Mutating a minibinder against a DUF7344 domain

The target is a DUF7344 domain-containing protein from Natrialbaceae: MDREETPREQFDEVFRALADRQRRIALACLLESERALTITELANEIIVREDETRETAPPAGELGRVRIELYHKQLPLLAESDLVRYSADRDRVEPTDRVDEIDSFLPVE

The starting minibinder is: SNYFKILLKLLSKGARYLKENGDIDTEEGRQLFREMVKVFDSVVDDYEEEDDEDDEEIEELIRKLKKQLREIKKEIEKKESQ

The two are predicted to dock like this:
């Protein structure tokens, strides 16, 4: 499996997945968390980072809206690019090793 | 702010890959370059909308990556004018 994709194809998948701001925030939250998160936990972290919607309380339905977007759109796209793993049965989202593996492809300094 | 560093470093790795591997000779490599520029511009817009006074490291990464992307663009234009 590892030899099936070229480095160009791997970068294509990564940057296509990261073209959306919400997906970029989601990945960052997972990398900073150091543990798997539920969809609800991830949605809350995303809401916290989106300052423009921040008041003392989020708008009614904001958590539900973000959870729906994560489940139906954002996590499938991130998983397709092998940036996250999502287990619906266990409700756990975690980053994969792909960011670290990309780092090992190139001489870094 | 660590979020911006991660994204900019990934973009820098992609730019280095394109420059060192000559993949810009193919349409697929040029499409990757265009996607990377779109992601880079979006990341810079996000950074400028937040608090852009705080982090000299991020600003240096942005400057460095702008230079890398400009060099690749010039190389693409040079080959297309052949």
């Amino acid at each position: 499996m590892d030899r099936e994709e070229t480095p160009r194809e791997q970068f294509d998948e990564v940057f296509r997945a990261l073209a959306d701001r919400q997906r970029r925030i989601a990945l960052a939250c997972l990398l900073e968390s150091e543990r798997a998160l539920t969809i609800t936990e991830l949605a809350n972290e995303i809401i916290v980072r989106e300052d423009e919607t921040r008041e003392t309380a989020p708008p009614a339905g904001e958590l539900g809206r973000v959870r729906i977007e994560l489940y139906h759109k954002q996590l499938p796209l991130l998983a397709e690019s092998d940036l996250v793993r999502y287990s619906a049965d266990r409700d756990r989202v975690e980053p994969t090793d792909r960011v670290d593996e990309i780092d090992s492809f190139l001489p870094v300094e | 702010s660590n979020y911006f560093k991660i994204l900019l470093k990934l973009l820098s790795k992609g730019a280095r890959y394109l420059k060192e591997n000559g993949d810009i000779d193919t349409e697929e490599g040029r499409q990757l370059f265009r996607e990377m520029v779109k992601v880079f511009d979006s990341v810079v817009d996000d950074y400028e909308e937040e608090d852009d006074e705080d982090d000299e490291e991020i600003e240096e990464l942005i400057r460095k990556l702008k230079k890398q992307l400009r060099e690749i663009k010039k190389e693409i234009e040079k080959k297309e004018s052949q």

Every structure and effect on binding below is a model's presumably reasonable guess, and none has been measured.

What happens when the binder takes Y17→F/V43→Y, in its first and second helices respectively? Predicted binding is greatly reduced. Y17 rests against the target's P7, R8 and F11, whereas F17, lacking the hydroxyl, meets R8 and P107. The bulky Y43 only grazes target R24, which valine lay against. Either mutation could be responsible, and the starting binder remains the parent sequence.

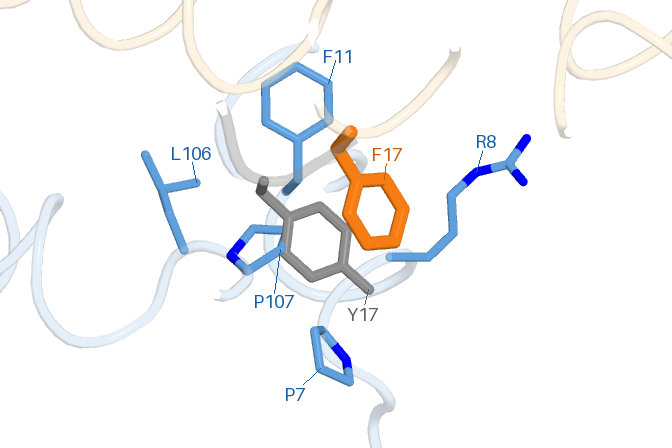
Y17→F near target P7, R8, F11 and P107, with the old side chain gray, the new one orange and target residues blue. Each close-up shows one of several predicted models, with close polar atoms joined by dashes; the discussion ignores those that don't recur across predictions.

What does K13→R do in the first helix? Predicted binding is essentially unchanged, and the parent sequence stays. Lysine lies along target F11, L106 and V108 and forms a salt bridge with D103. Arginine loses that bridge but contacts F11, F105 and L106, suggesting that a long side chain can serve here without the charge pairing.

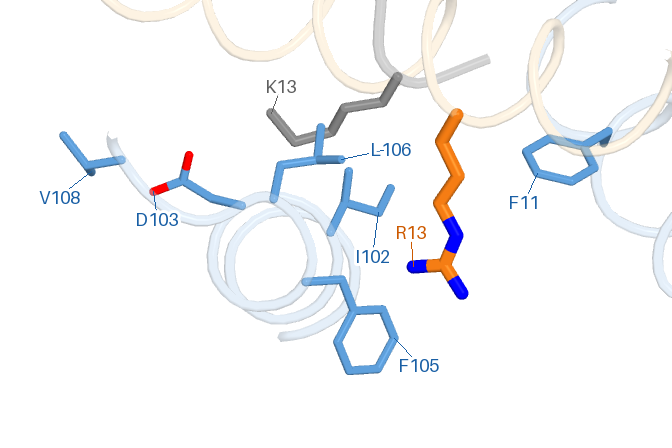
K13→R beside target F11, D103, F105, L106 and V108.

How does a design with L11→F/L32→N, one mutation in each helix, fare? Its predicted binding is reduced, so it is dropped. F11 of the binder touches target F15, just as leucine did. N32 exchanges leucine's packing against target R8, F11 and D12 for a hydrogen bond to D12. That may be a poor trade beside an aromatic ring, though this design alone cannot separate the mutations.

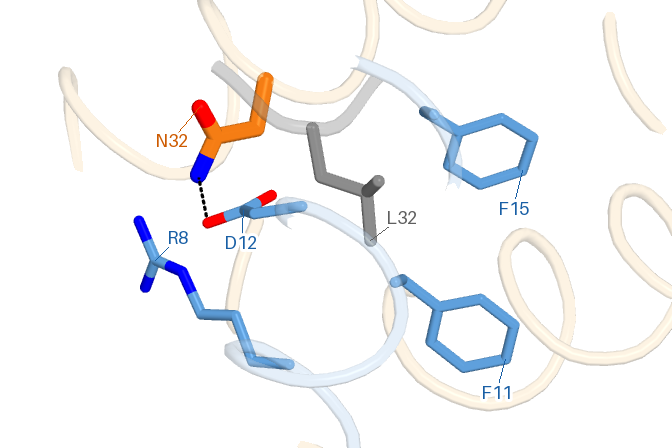
L32→N with target R8, F11, D12 and F15.

What follows from G14→M in the first helix? This reduces predicted binding and is not kept. Glycine scarcely reaches target F11, while methionine contacts F11, V14 and F15. However, the binder's L10 loses target F15, its K13 loses F11 and its E28 loses R8. The added bulk seems to gain contacts at the expense of existing ones.

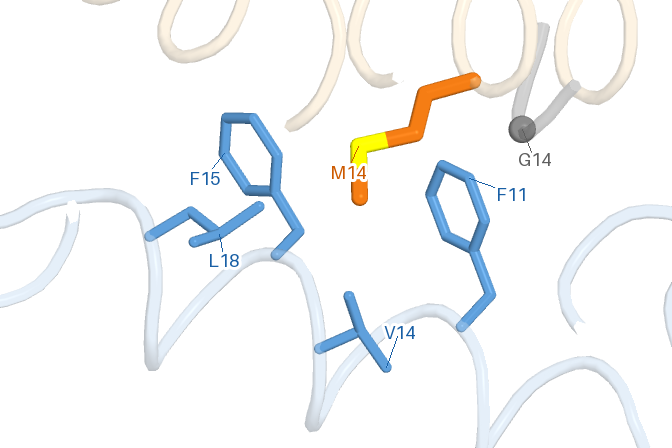
G14→M among target F11, V14, F15 and L18.

What about L11→F by itself? Predicted binding holds steady, and the parent sequence is retained. Either hydrophobic side chain can lie against target F15. This points to L32→N as the likely cause of the loss when the two were combined.

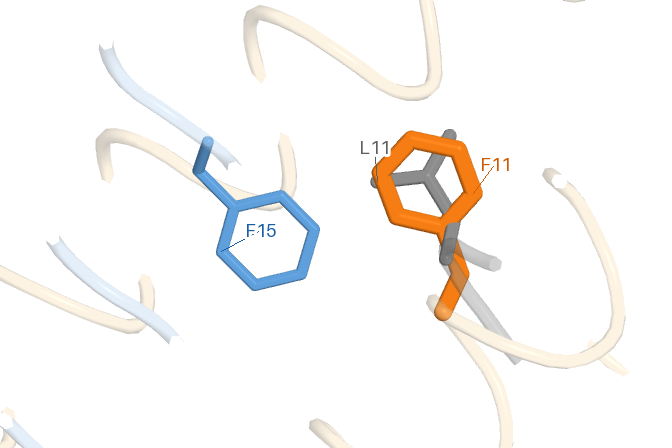
L11→F next to target F15.

How does the binder respond to V39→E/E50→P, in the second helix and a loop? Predicted binding is sharply reduced, and neither mutation is kept. Valine sits against target F15. Glutamate retains that contact, reaches A19 and forms a salt bridge with R24, while position 50 has no lasting target contact before or after. Placing a charge against F15 may cost more than the bridge repays, but proline could also disturb the backbone.

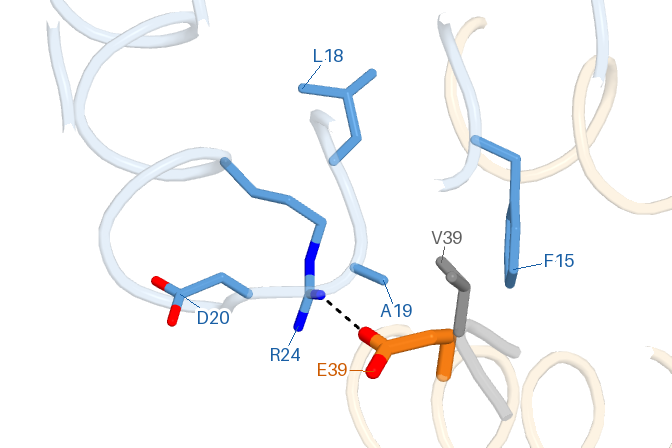
V39→E near target F15, L18, A19 and R24.

What is the effect of M36→R in the second helix? It greatly reduces predicted binding and is discarded. Arginine touches target F15 as methionine did, but the binder's L32 loses target F11 and its V39 loses F15. A charged group probably fits badly within this hydrophobic cluster.

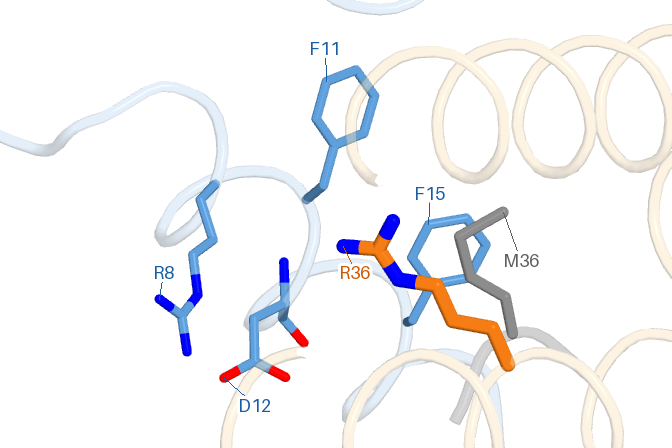
M36→R with target R8, F11, D12 and F15.

What comes of L11→Q/D46→H, in the first and second helices? Predicted binding is heavily reduced, and the parent sequence stands. Leucine offered target F15 a nonpolar surface, and aspartate formed salt bridges with target R21 and R24. The mutations remove both kinds of chemistry, but the new complex is too uncertain to read contacts from or to divide the blame.

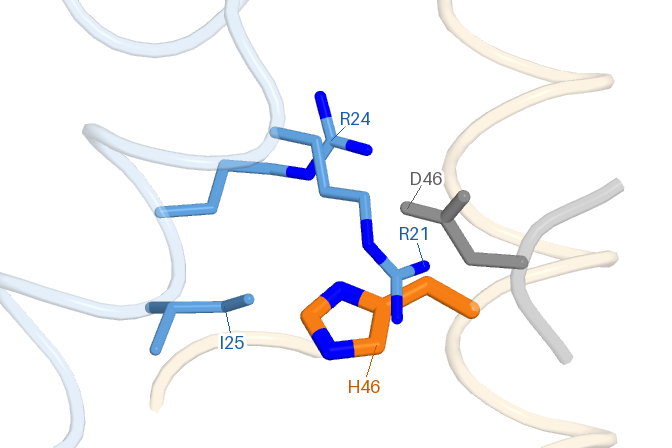
D46→H near target R21, R24 and I25.

How does R16→I/Y17→D, a pair of neighbors in the first helix, turn out? The design is rejected, with predicted binding much reduced. R16 only brushed target P107 and V108, whereas Y17 covered P7, R8 and F11. Neither replacement holds a stable contact. Losing the ring is the likelier cause, since a short, charged aspartate cannot cover that surface, although the isoleucine may contribute.

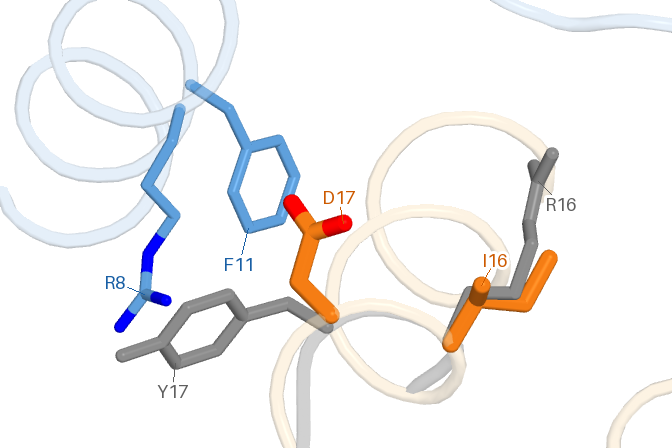
R16→I/Y17→D near target R8 and F11, with the old binder laid onto the new pose.

What does G29→L do in the second helix? Predicted binding is strongly reduced, so glycine stays. Glycine only skims target R8, and leucine finds no lasting partner. Meanwhile the binder's L10, K13 and L32 lose target F15, F11 and D12 respectively. The larger side chain may shift the binder's own packing, though the contacts do not establish this.

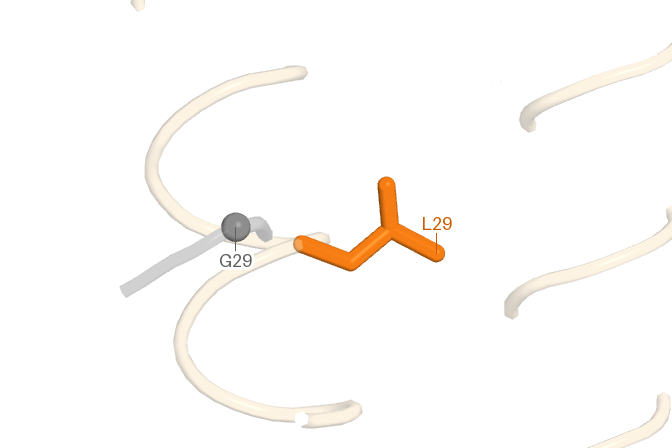
G29→L with the old binder laid onto the new pose and no target residue close enough to draw.

What happens with Y17→H/D46→Q, one in each helix? Predicted binding is about the same, and the parent sequence is unaltered. Histidine loses target R8 but keeps a ring against P7 and F11, contacts missing from the phenylalanine and aspartate designs. Neutral Q46 gives up the salt bridges to target R21 and R24, while the binder's E49 picks up R21, perhaps compensating.

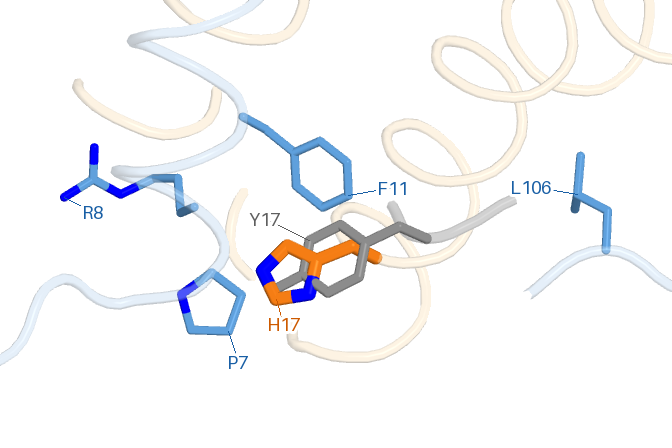
Y17→H beside target P7, R8, F11 and L106.

How does V39→R in the second helix fare? Predicted binding is greatly reduced, and the mutation is dropped. Valine lay against target F15, but with arginine the model finds no reliable placement for the binder. Together with the glutamate design, this suggests that the site suits a compact nonpolar residue better than a long one of either charge.

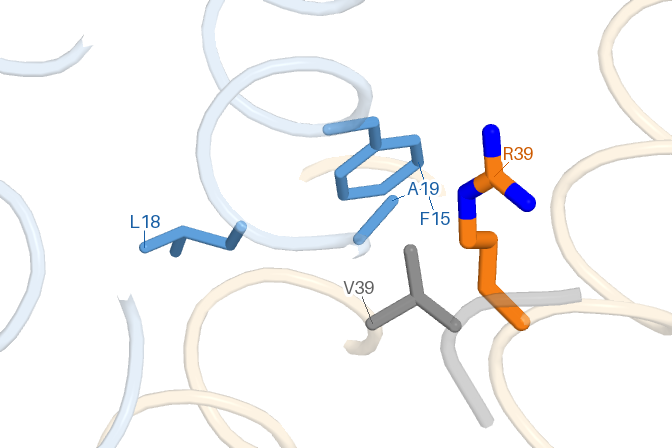
V39→R near target F15, L18 and A19.

What is the effect of S42→G in the second helix? Predicted binding is improved, and this design becomes the parent sequence. Serine donated or accepted a hydrogen bond with target R24, which glycine hardly touches. Elsewhere, the binder's Y3 gains a hydrogen bond to the R24 backbone, I6 moves from target L31 to V99, and L10 reaches F105, although L7 loses R24. Removing the side chain may let the binder settle more favorably.

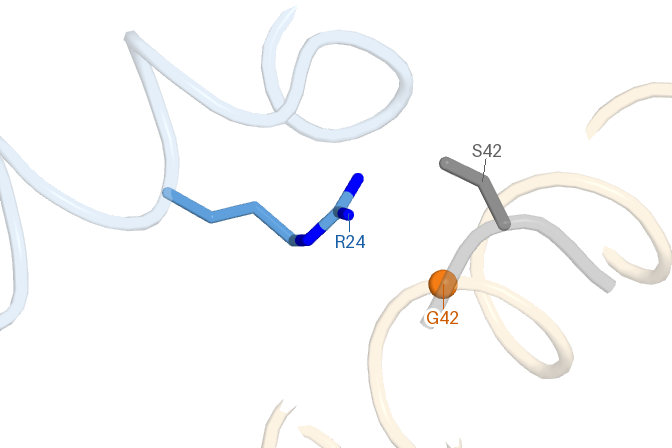
S42→G beside target R24.

What does K13→Y do in the first helix of this parent sequence? It leaves predicted binding unchanged and is not adopted. Here lysine's contact is with target F11, and tyrosine preserves it. The binder's K9 gains target L106 as its L10 loses F105. As with arginine, covering F11 appears to be enough.

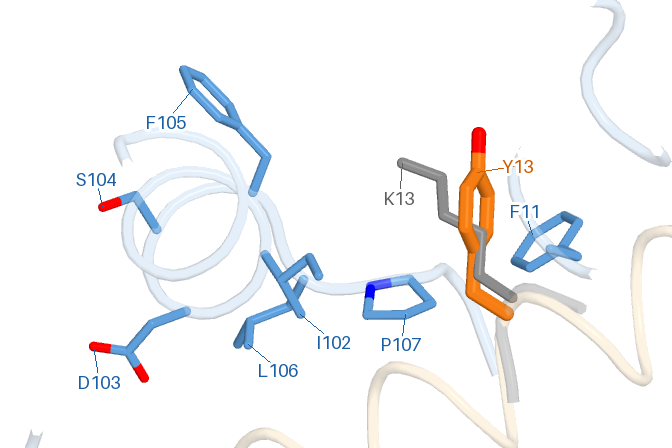
K13→Y with target F11, I102, D103, F105 and L106.

What follows from Y3→Q/M36→A, in the first and second helices? Predicted binding is reduced, so both are set aside. Y3 spans target R24, A28 and L31 and hydrogen bonds to the R24 backbone, whereas glutamine keeps only A28. The binder's A36 still touches target F15, but its neighbor E35 no longer does. Each mutation removes nonpolar surface, and either could account for the loss.

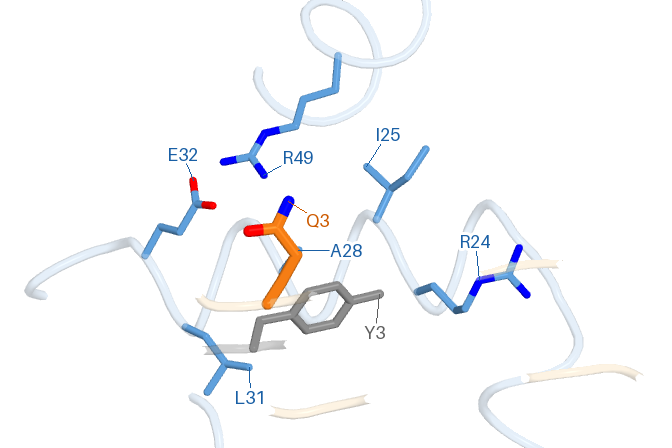
Y3→Q near target R24, A28 and L31.

How does the binder respond to N2→R/D46→E, in the first and second helices? The pair improves predicted binding and joins S42→G in the parent sequence. Asparagine had no stable partner, while R2 forms a salt bridge with target D100. The longer E46 keeps aspartate's bridge to target R24 but loses R21. The binder's L7 also gains target L18, and its D23 pairs with R8, though Y3 loses its backbone hydrogen bond. The bridge to D100 is a plausible benefit, but neither mutation is tested alone.

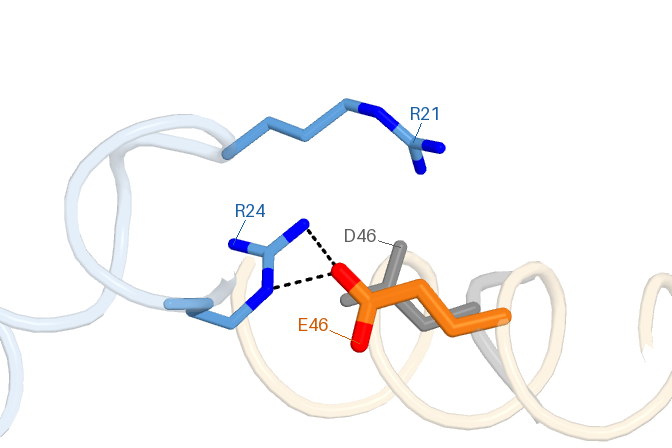
D46→E beside target R21 and R24.

What comes of L11→W/R16→K in the first helix? There is no real change in predicted binding, and neither is carried forward. Tryptophan keeps leucine's contact with target F15 and extends to L18. Lysine rests on target V108, where arginine merely grazed E109. These gains may be offset as the binder's Y3 and I6 lose target L31 and its L10 loses F15.

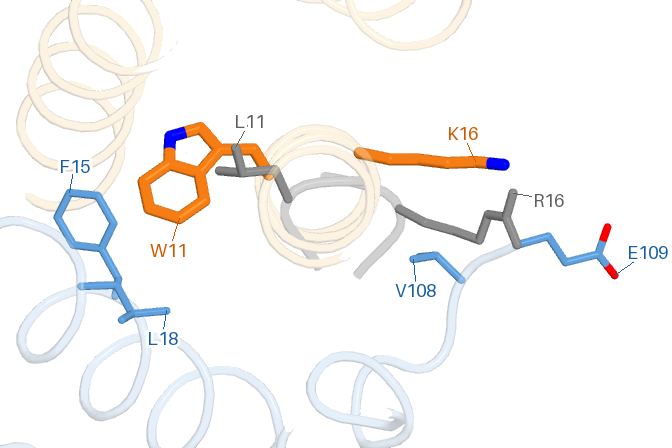
L11→W/R16→K with target F15, L18, V108 and E109.

What does E35→D do in the second helix? Predicted binding stays level, so glutamate remains. Glutamate lies along target F15, R16 and A19, while the shorter aspartate reaches only F15. The binder's L32 also gains F15. The extra reach of glutamate therefore seems dispensable.

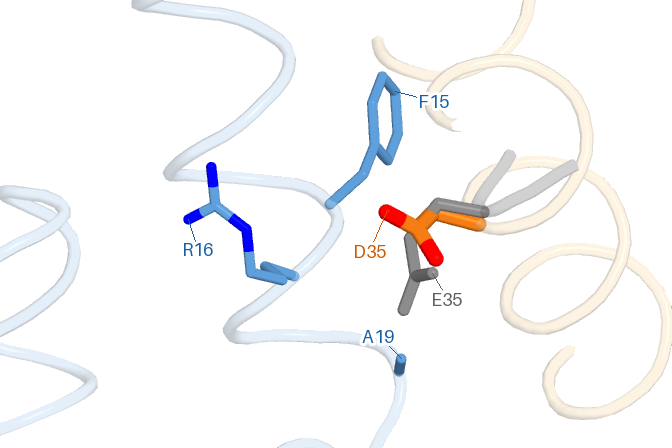
E35→D near target F15, R16 and A19.

The best design carries N2→R/S42→G/D46→E, with a confidently modelled interface and predicted binding greatly improved over the start. Its sequence is: SRYFKILLKLLSKGARYLKENGDIDTEEGRQLFREMVKVFDGVVDEYEEEDDEDDEEIEELIRKLKKQLREIKKEIEKKESQ

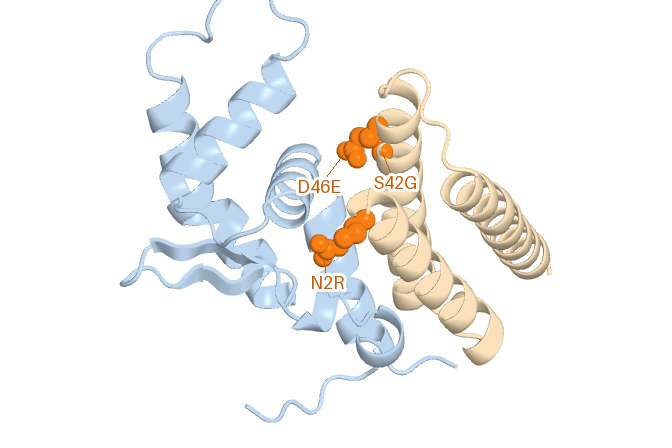
The final complex, with the target pale blue, the binder pale orange and the mutated side chains as orange spheres.

The predictions favor a binder that covers the target's helical patch of F11, V14, F15 and L18 with nonpolar side chains, here L7, L10, L11, L32, M36 and V39. Binder position 11 accepts larger aromatic residues, and position 13 accepts lysine, arginine or tyrosine against target F11. At the ends of the interface, binder Y3 and I6 cover target L31, and position 17 does best with a ring that stays on target P7 and F11, as tyrosine and histidine do.

Around this core, the favored design matches charges, with binder R2 facing target D100, D23 facing R8, E46 facing R24 and E49 facing R21, though the charge at 46 does not appear essential. Glycine is favored at binder positions 14, 29 and 42 over the alternatives tried. The predictions argue against adding bulk at 14 or 29, placing charges at 36 or 39, and trading the nonpolar packing of L32 for a hydrogen bond.